The target is a bacterial FeoA family protein.

Target sequence: MQLETLKIGDSYTISKCLAQEDIRRHLAHLGLKEGQEIRLISKTKTNAIIQIKASRLALDQTVIESLVLEEISDKQGPL

Starting minibinder sequence: SNYITIRVQYVSKNAKEGLRELIKVIDKLLKLKDLDPEDVAKLKDMKEMVEILLKEAGDDEPVAVLFHLEIDSEKGRRDWYFLVLVSEDEEEDQ

Backbone model:
């Protein structure tokens, strides 16, 4: 999913990760795996900070775009 | 020459210290000459993100950094993976 289309404050579910094998393993260790809900906290032109449970993870645009994300169409966030 | 691939993987129990070290690495890269404007903008964006995380990091939070930077030469190719996790305690594998 392209970084430009992500909305700060919105939540997404990871439906698939298309990253290379090494990176996919690192992402899974960090909690980025299929089914995981994430929330976009902040973004720049080429990077994003997301929240996963109680953790924050900064990701490069290439990594973000390797994730297939599905919107969680709710007006929520943890507050 | 023109492509430099830097793989920086480390973990620190003190996220503030780890994030400051990452900022130092990025600042060193920004001092290189002949970086393409795209690479400079990318590094600045990465630094901005690290600074945001640093402001929110707690003293006792662990951080994991994976910094796969694979710049290029004259539009060669590139793109780097830049993963920084600041975790409050929930270790995925216990």

All structures and binding effects here are computed predictions that only experiments could confirm.

## Mutant 1

Problem: Could you check whether p.Glu48Thr gives the target a stronger predicted partner than the parent, meaning the best design so far?

Solution: No, a roughly equivalent one. The change replaces an acidic side chain in the binder's second helix with a small, neutral one. Neither design has a reliably modelled placement on the target, so there are no contacts to compare. The starting design remains the parent.

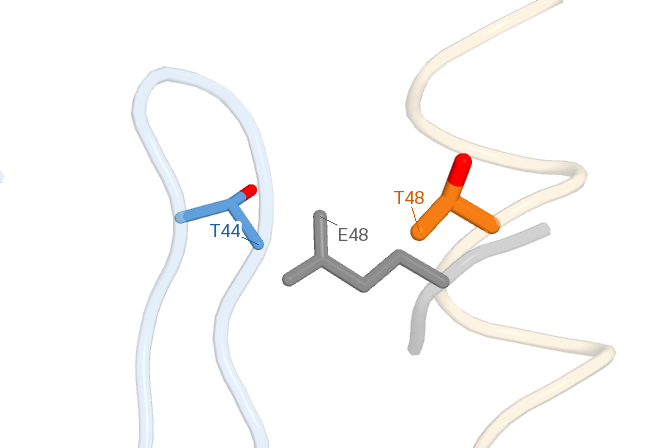
The p.Glu48Thr change near target Thr44, with the old side chain gray, the new one orange and the target blue. These views use one predicted model apiece and draw its polar contacts as dashes; the text follows the consensus of the predictions, so the two can differ.

## Mutant 2

Problem: Predict the outcome of p.Leu53Ile on complex formation with the target.

Solution: Complex formation is predicted to be disfavoured. Isoleucine branches closer to the backbone than leucine, which may suit this site in the second helix less well. That is only an inference, since neither design docks convincingly. Leu53 stays.

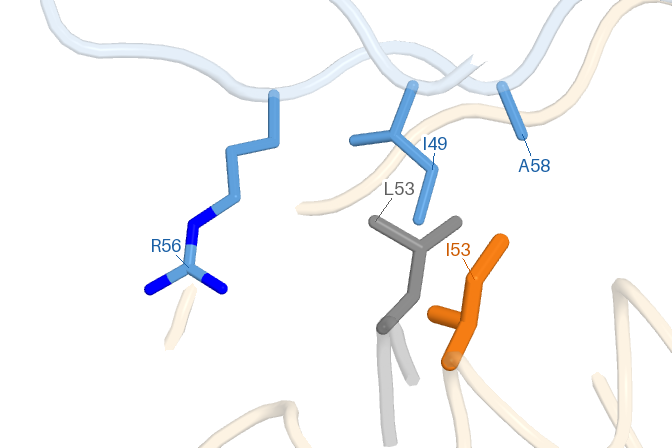
The p.Leu53Ile change with target Ile49, Arg56 and Ala58.

## Mutant 3

Problem: Hypothetically, would p.Arg7Lys/p.Glu90Ala make predicted binding worse or better?

Solution: Neither, to any clear degree. Both positions lie in binder loops. Lys7 keeps the positive charge and rests against target His26, while Ala90 finds no lasting contact. The parent's uncertain placement offers nothing to compare these with, and the pair is not kept.

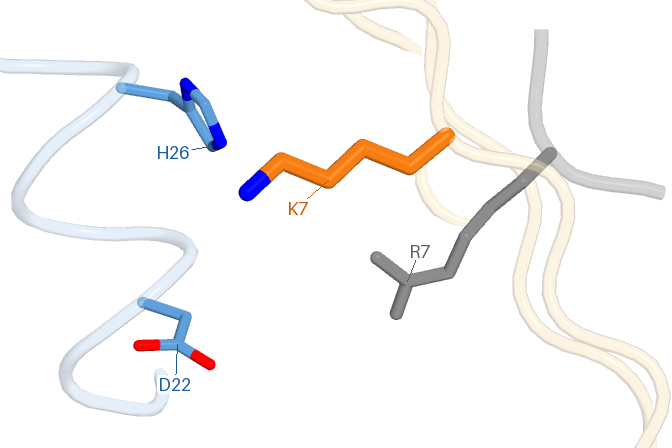
The p.Arg7Lys change with target Asp22 and His26.

## Mutant 4

Problem: Does p.Glu92Asn give the target a stronger predicted partner than the parent?

Solution: No, a comparable one. The change removes a negative charge from the binder's acidic C-terminal tail, but the docking stays unresolved. The parent is unchanged.

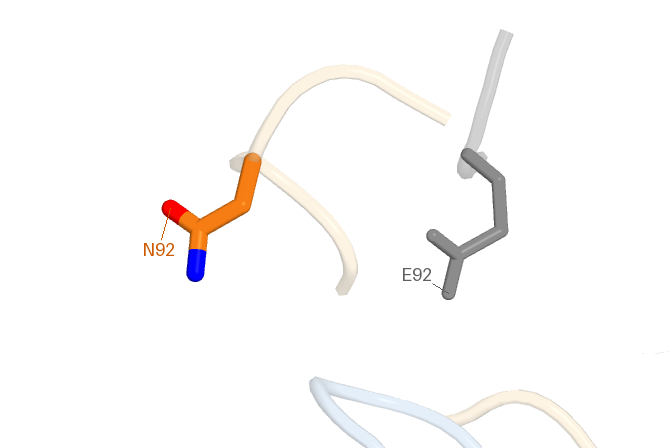
The p.Glu92Asn change, with the old binder laid onto the new pose and no target residue close enough to draw.

## Mutant 5

Problem: What is the predicted outcome of p.Met49Phe/p.Glu88Arg on complex formation?

Solution: It is predicted to be disfavoured. A rigid ring replaces flexible methionine in the binder's second helix, and a tail charge is reversed. With no dependable model of either complex, contacts cannot say which change is responsible. Both are dropped.

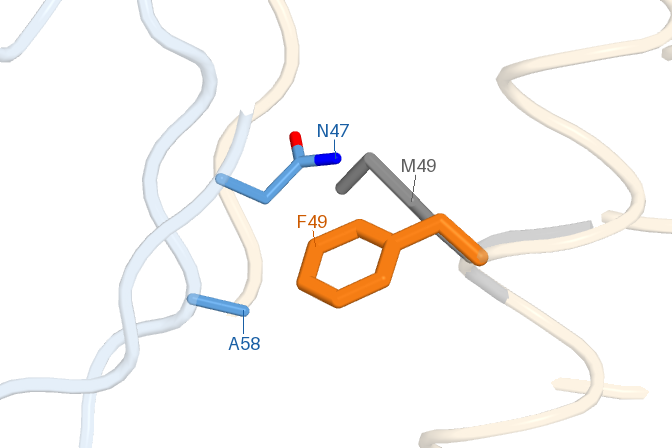
The p.Met49Phe change near target Asn47 and Ala58, with the old binder laid onto the new pose.

## Mutant 6

Problem: Would p.Glu92Gln be expected to make this binder worse at binding or better?

Solution: Neither. Glutamine removes the charge while keeping glutamate's length, and the placement is still uncertain. Together with the asparagine result, this suggests that the charge at binder position 92 matters little in this parent. Glu92 stays.

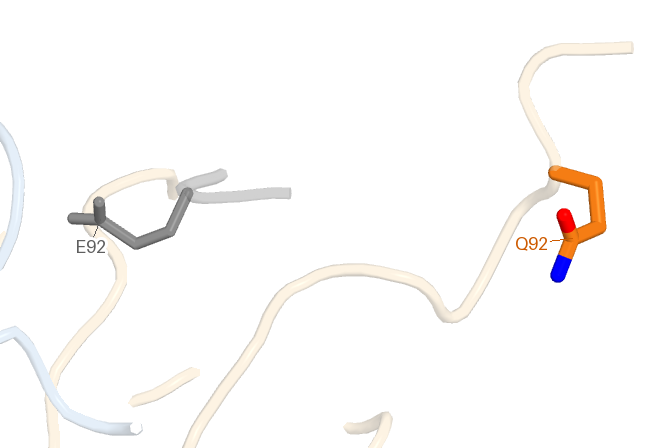
The p.Glu92Gln change, with the old binder laid onto the new pose and no target residue within drawing range.

## Mutant 7

Problem: Could you check whether p.Glu56Arg/p.Glu88Phe gives the target a stronger predicted partner?

Solution: No, a weaker one. The binder loses negative charges in its second helix and its tail, and still has no trustworthy placement to explain the result. Both mutants that replace Glu88 fare worse, but each carries another change, so that position cannot be singled out. The parent stands.

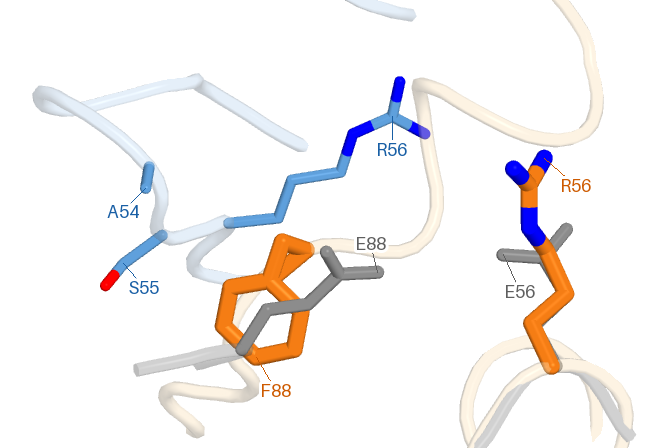
The p.Glu56Arg/p.Glu88Phe changes with target Ala54, Ser55 and Arg56, the old binder laid onto the new pose.

## Mutant 8

Problem: Predict the outcome of p.Ser87Ala on complex formation.

Solution: It is predicted to be essentially unaffected. Removing a hydroxyl from the loop after the binder's third strand leaves the docking as uncertain as before. Ser87 is retained.

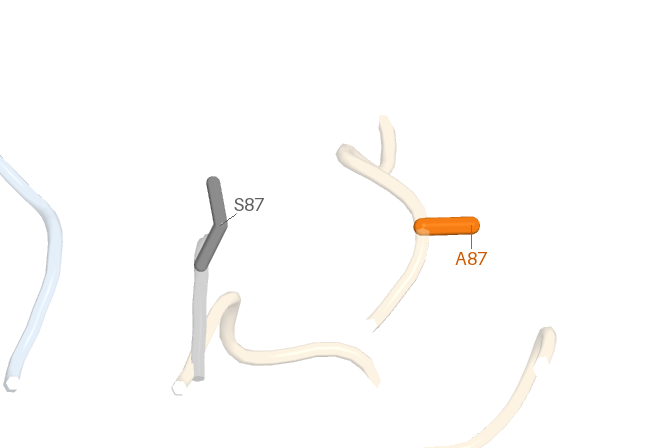
The p.Ser87Ala change, with the old binder laid onto the new pose and no target residue near enough to show.

## Mutant 9

Problem: Hypothetically, would p.Leu85Lys make predicted binding worse or better?

Solution: Better. Where the parent has no reliable placement, the mutant docks with Lys85, on its third strand, against target His29. Lysine can pack with its hydrocarbon stem while leaving its charged tip in water, which may suit a partly exposed site better than leucine does. This mutant becomes the parent.

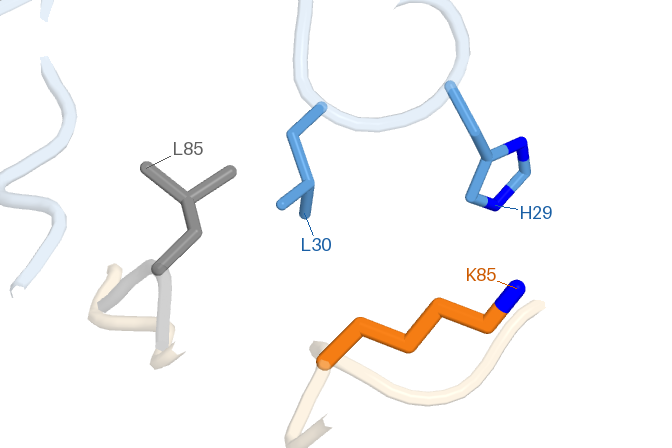
The p.Leu85Lys change with target His29 and Leu30, the old binder laid onto the new pose.

## Mutant 10

Problem: Does p.Met49Phe give the target a stronger predicted partner than the parent?

Solution: No, a much weaker one. In the parent, binder Met49 lies against target Thr44, Asn47 and Ile49. With phenylalanine there, the complex can no longer be modelled with confidence. The change is isolated this time, and a plausible reading is that the broad, rigid ring cannot follow a surface that methionine bends to fit. Met49 stays.

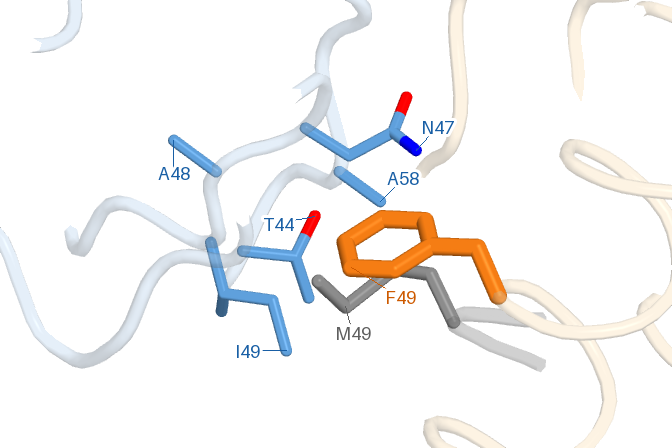
The p.Met49Phe change with target Thr44, Asn47, Ala48, Ile49 and Ala58.

## Mutant 11

Problem: How is p.Asp93Asn predicted to affect complex formation?

Solution: It is predicted to make little difference. Neither side chain at this tail position holds a contact with the target. Elsewhere, binder Asp45 loses its backbone hydrogen bond to target Asn47, and binder Val65 leaves target Ala58, at no evident cost. The change is not kept.

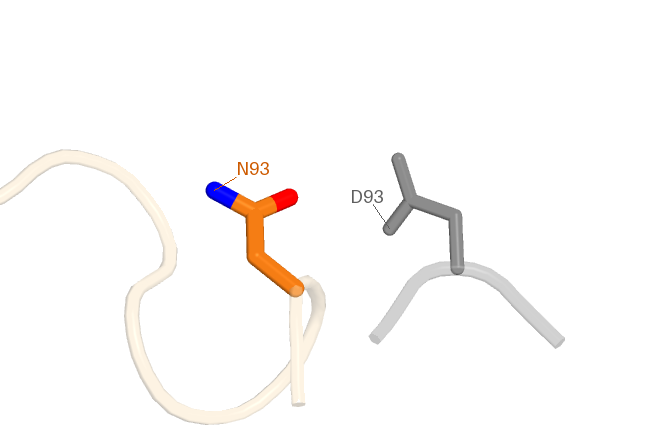
The p.Asp93Asn change, with the old binder laid onto the new pose and no target residue close enough to draw.

## Mutant 12

Problem: Would p.Leu53Phe/p.Val84Ile be expected to make binding worse or better?

Solution: Far better. Binder Leu53 touches target Ile49 and Ala58, and Phe53 extends that contact to Arg56 and Leu57. On the binder's third strand, Val84 has no stable contact, whereas Ile84 packs against target Ala58 and forms a main-chain hydrogen bond with it.

The binder also shifts. Its Met49 reaches target Ala58, and its Phe82 meets Asn47 and Ala58. It gives up the backbone hydrogen bond from its Asp45 to target Asn47, along with the packing of Met46 on target Asp60 and of Glu61 on target Arg56. The larger hydrophobic side chains may cover the target's strand better and help the backbones pair, though their separate contributions are unknown. Both enter the parent.

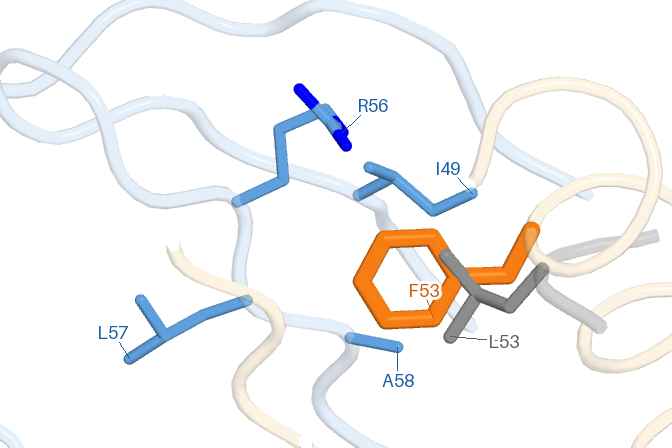
The p.Leu53Phe change with target Ile49, Arg56, Leu57 and Ala58.

## Mutant 13

Problem: Could you check whether p.Leu83Ala gives the target a stronger predicted partner?

Solution: Yes, a stronger one. Leu83, on the binder's third strand, presses against target His26, Leu27, Leu30, Leu59 and Val63, while Ala83 only grazes Leu30, Ala58 and Leu59. However, binder Leu66 now reaches target Leu27, His68 reaches Ile23, and Trp80 reaches Thr62. Binder Asp45 loses hydrogen bonds to target Thr44 and the Thr46 backbone, and binder Phe82 leaves Asn47.

Leucine may have acted as a wedge, so that removing it lets neighbouring residues settle onto the target's helices. A residue with extensive contacts is not necessarily the best fit. Ala83 is carried forward.

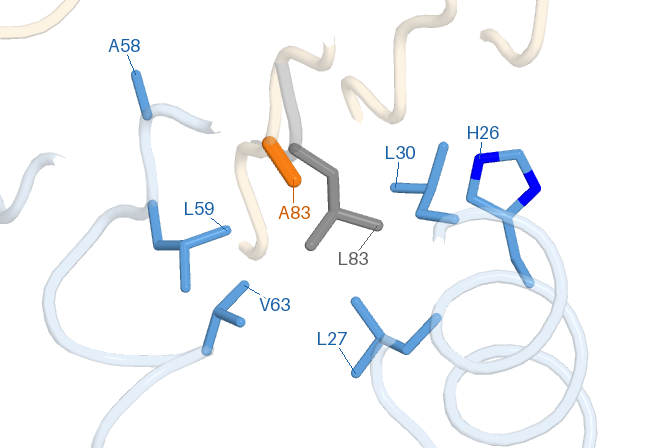
The p.Leu83Ala change with target His26, Leu27, Leu30, Ala58, Leu59 and Val63.

## Mutant 14

Problem: Predict the outcome of p.Met49Phe/p.Ala64Lys/p.Gln94His on complex formation.

Solution: It is predicted to be strongly disfavoured. Binder Met49 contacts target Asn47, Ile49 and Ala58, while Phe49 loses Ala58 and adds Thr44 and Ala48. On the binder's second strand, Lys64 packs against target Leu30, which Ala64 only brushes. Terminal position 94 has no lasting contact either way, and binder Arg7 gains a salt bridge to target Asp22.

Phe49 is the likeliest cause, given its result alone in mutant 10, but the other changes may contribute. None is kept.

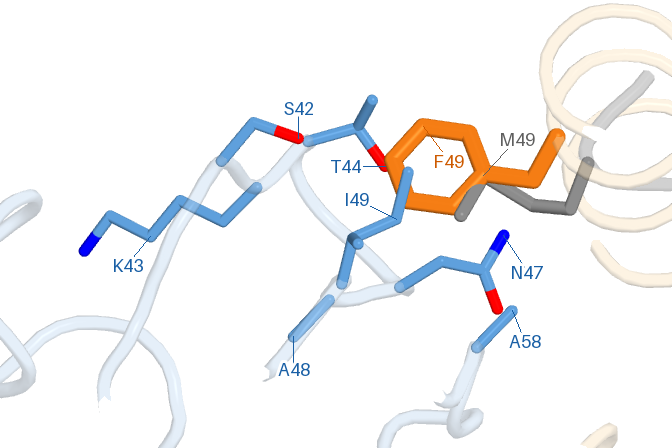
The p.Met49Phe change with nearby target residues, including Thr44, Asn47, Ala48, Ile49 and Ala58.

## Mutant 15

Problem: Hypothetically, would p.Tyr10Phe/p.Leu66Phe/p.Phe82Leu make predicted binding worse or better?

Solution: Better. On the binder's second strand, Phe66 keeps leucine's contacts with target His26 and Leu27 and adds Ile23. On the third, Leu82 preserves the packing and backbone hydrogen bonds that Phe82 makes with target Asp60. Position 10, on the first strand, stays clear of any steady contact, and binder Arg7 gains a salt bridge to target Asp22.

Wider coverage of the target helix by Phe66 is a reasonable explanation, but no mutant tests it alone. All three changes pass into the parent.

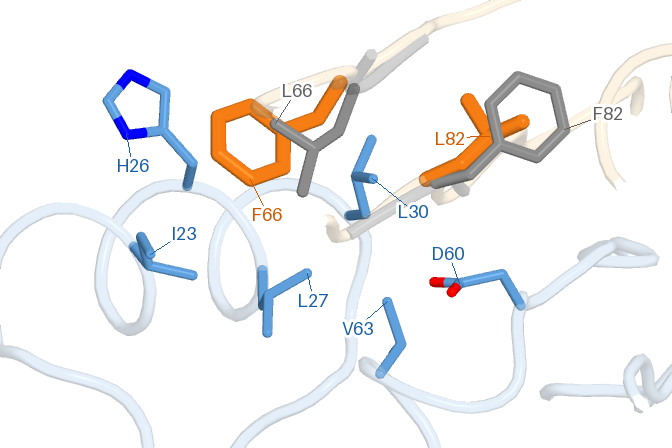
The p.Leu66Phe/p.Phe82Leu changes with target Ile23, His26, Leu27, Leu30, Asp60 and Val63.

## Mutant 16

Problem: Does p.Ser87Arg give the target a stronger predicted partner than the parent?

Solution: No, a weaker one. Binder Ser87 lightly touches target Ala54 and Ser55, and Arg87 skims only Ser55. Binder Trp80 trades its packing on target Thr62 for a backbone hydrogen bond. These small differences do not clearly explain the loss. Since alanine is tolerated here in an earlier parent, arginine's bulk or charge may be the difficulty. Ser87 stays.

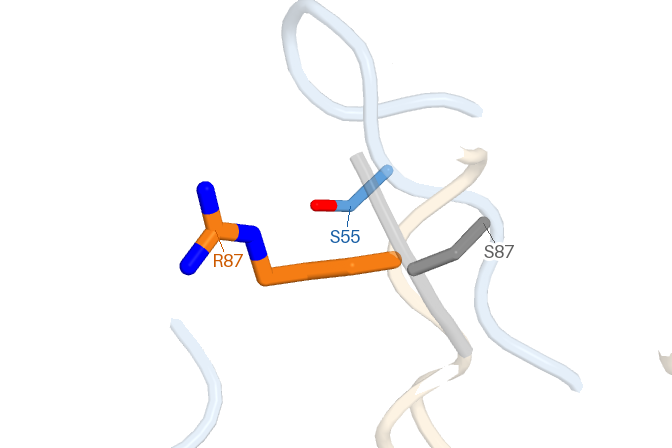
The p.Ser87Arg change with target Ser55.

## Mutant 17

Problem: What is the predicted outcome of p.Met49Leu on complex formation?

Solution: It is predicted to be about the same. Binder Met49 lies against target Asn47, Ala58, Leu59 and Asp60, while the shorter leucine reaches only Asn47 and Ala58. A medium-sized aliphatic side chain seems to be enough here. The parent keeps Met49.

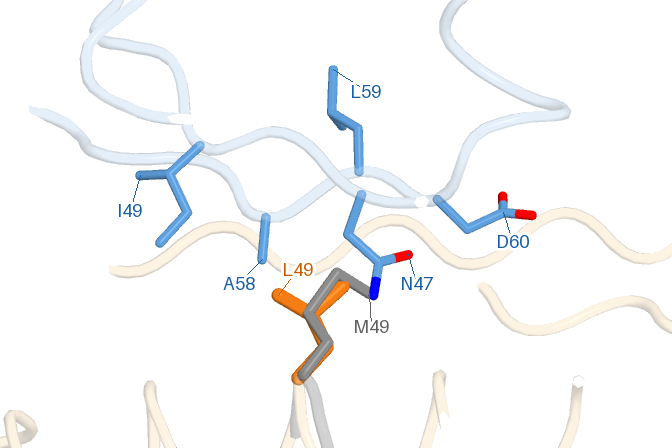
The p.Met49Leu change with target Asn47, Ile49, Ala58, Leu59 and Asp60.

## What the target wants

The best design overall is mutant 15, which carries p.Tyr10Phe/p.Leu53Phe/p.Leu66Phe/p.Phe82Leu/p.Leu83Ala/p.Val84Ile/p.Leu85Lys. It is predicted to bind far better than the starting design, with a confidently modelled interface.

Final sequence: SNYITIRVQFVSKNAKEGLRELIKVIDKLLKLKDLDPEDVAKLKDMKEMVEIFLKEAGDDEPVAVFFHLEIDSEKGRRDWYLAIKVSEDEEEDQ

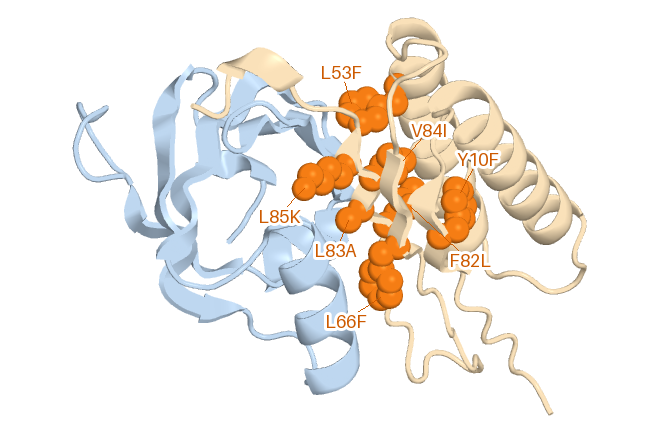
The whole final complex, with the target pale blue, the binder pale orange and side chains that differ from the start as orange spheres.

The predictions favour a binder strand that pairs with the target's strand. Binder Leu82, Ile84 and Val86 form main-chain hydrogen bonds with target Asp60, Ala58 and Arg56, respectively. Along this binder strand, small alanine is preferred to leucine at 83, and lysine to leucine at 85, where it ends up against target Leu30, Ser55 and Leu57.

On one side of this pairing, the binder's second helix covers the target's strands. The models favour a medium-sized aliphatic residue at 49, either methionine or leucine, against target Asn47 and Ala58. Phenylalanine at 53, introduced together with Ile84, spans target Ile49 and Arg56 to Ala58. Binder Asp45 adds hydrogen bonds to target Thr46 and Asn47, and Met46 rests on Asp60.

On the other side, the favoured design lays aromatic side chains against the target's helices. Binder Phe66 covers Ile23, His26 and Leu27, while His68, Trp80 and Tyr81 between them meet Ala19, Ile23, Thr62 and Val63. Polar contacts complete this face, with binder Arg7 paired to target Asp22 and Gln9 hydrogen-bonded to His26.

The predictions argue most strongly against phenylalanine at binder position 49. They also disfavour arginine at 87 and, in the starting design, isoleucine at 53. Neutralising the tail's charges at 92 or 93 brings no predicted gain.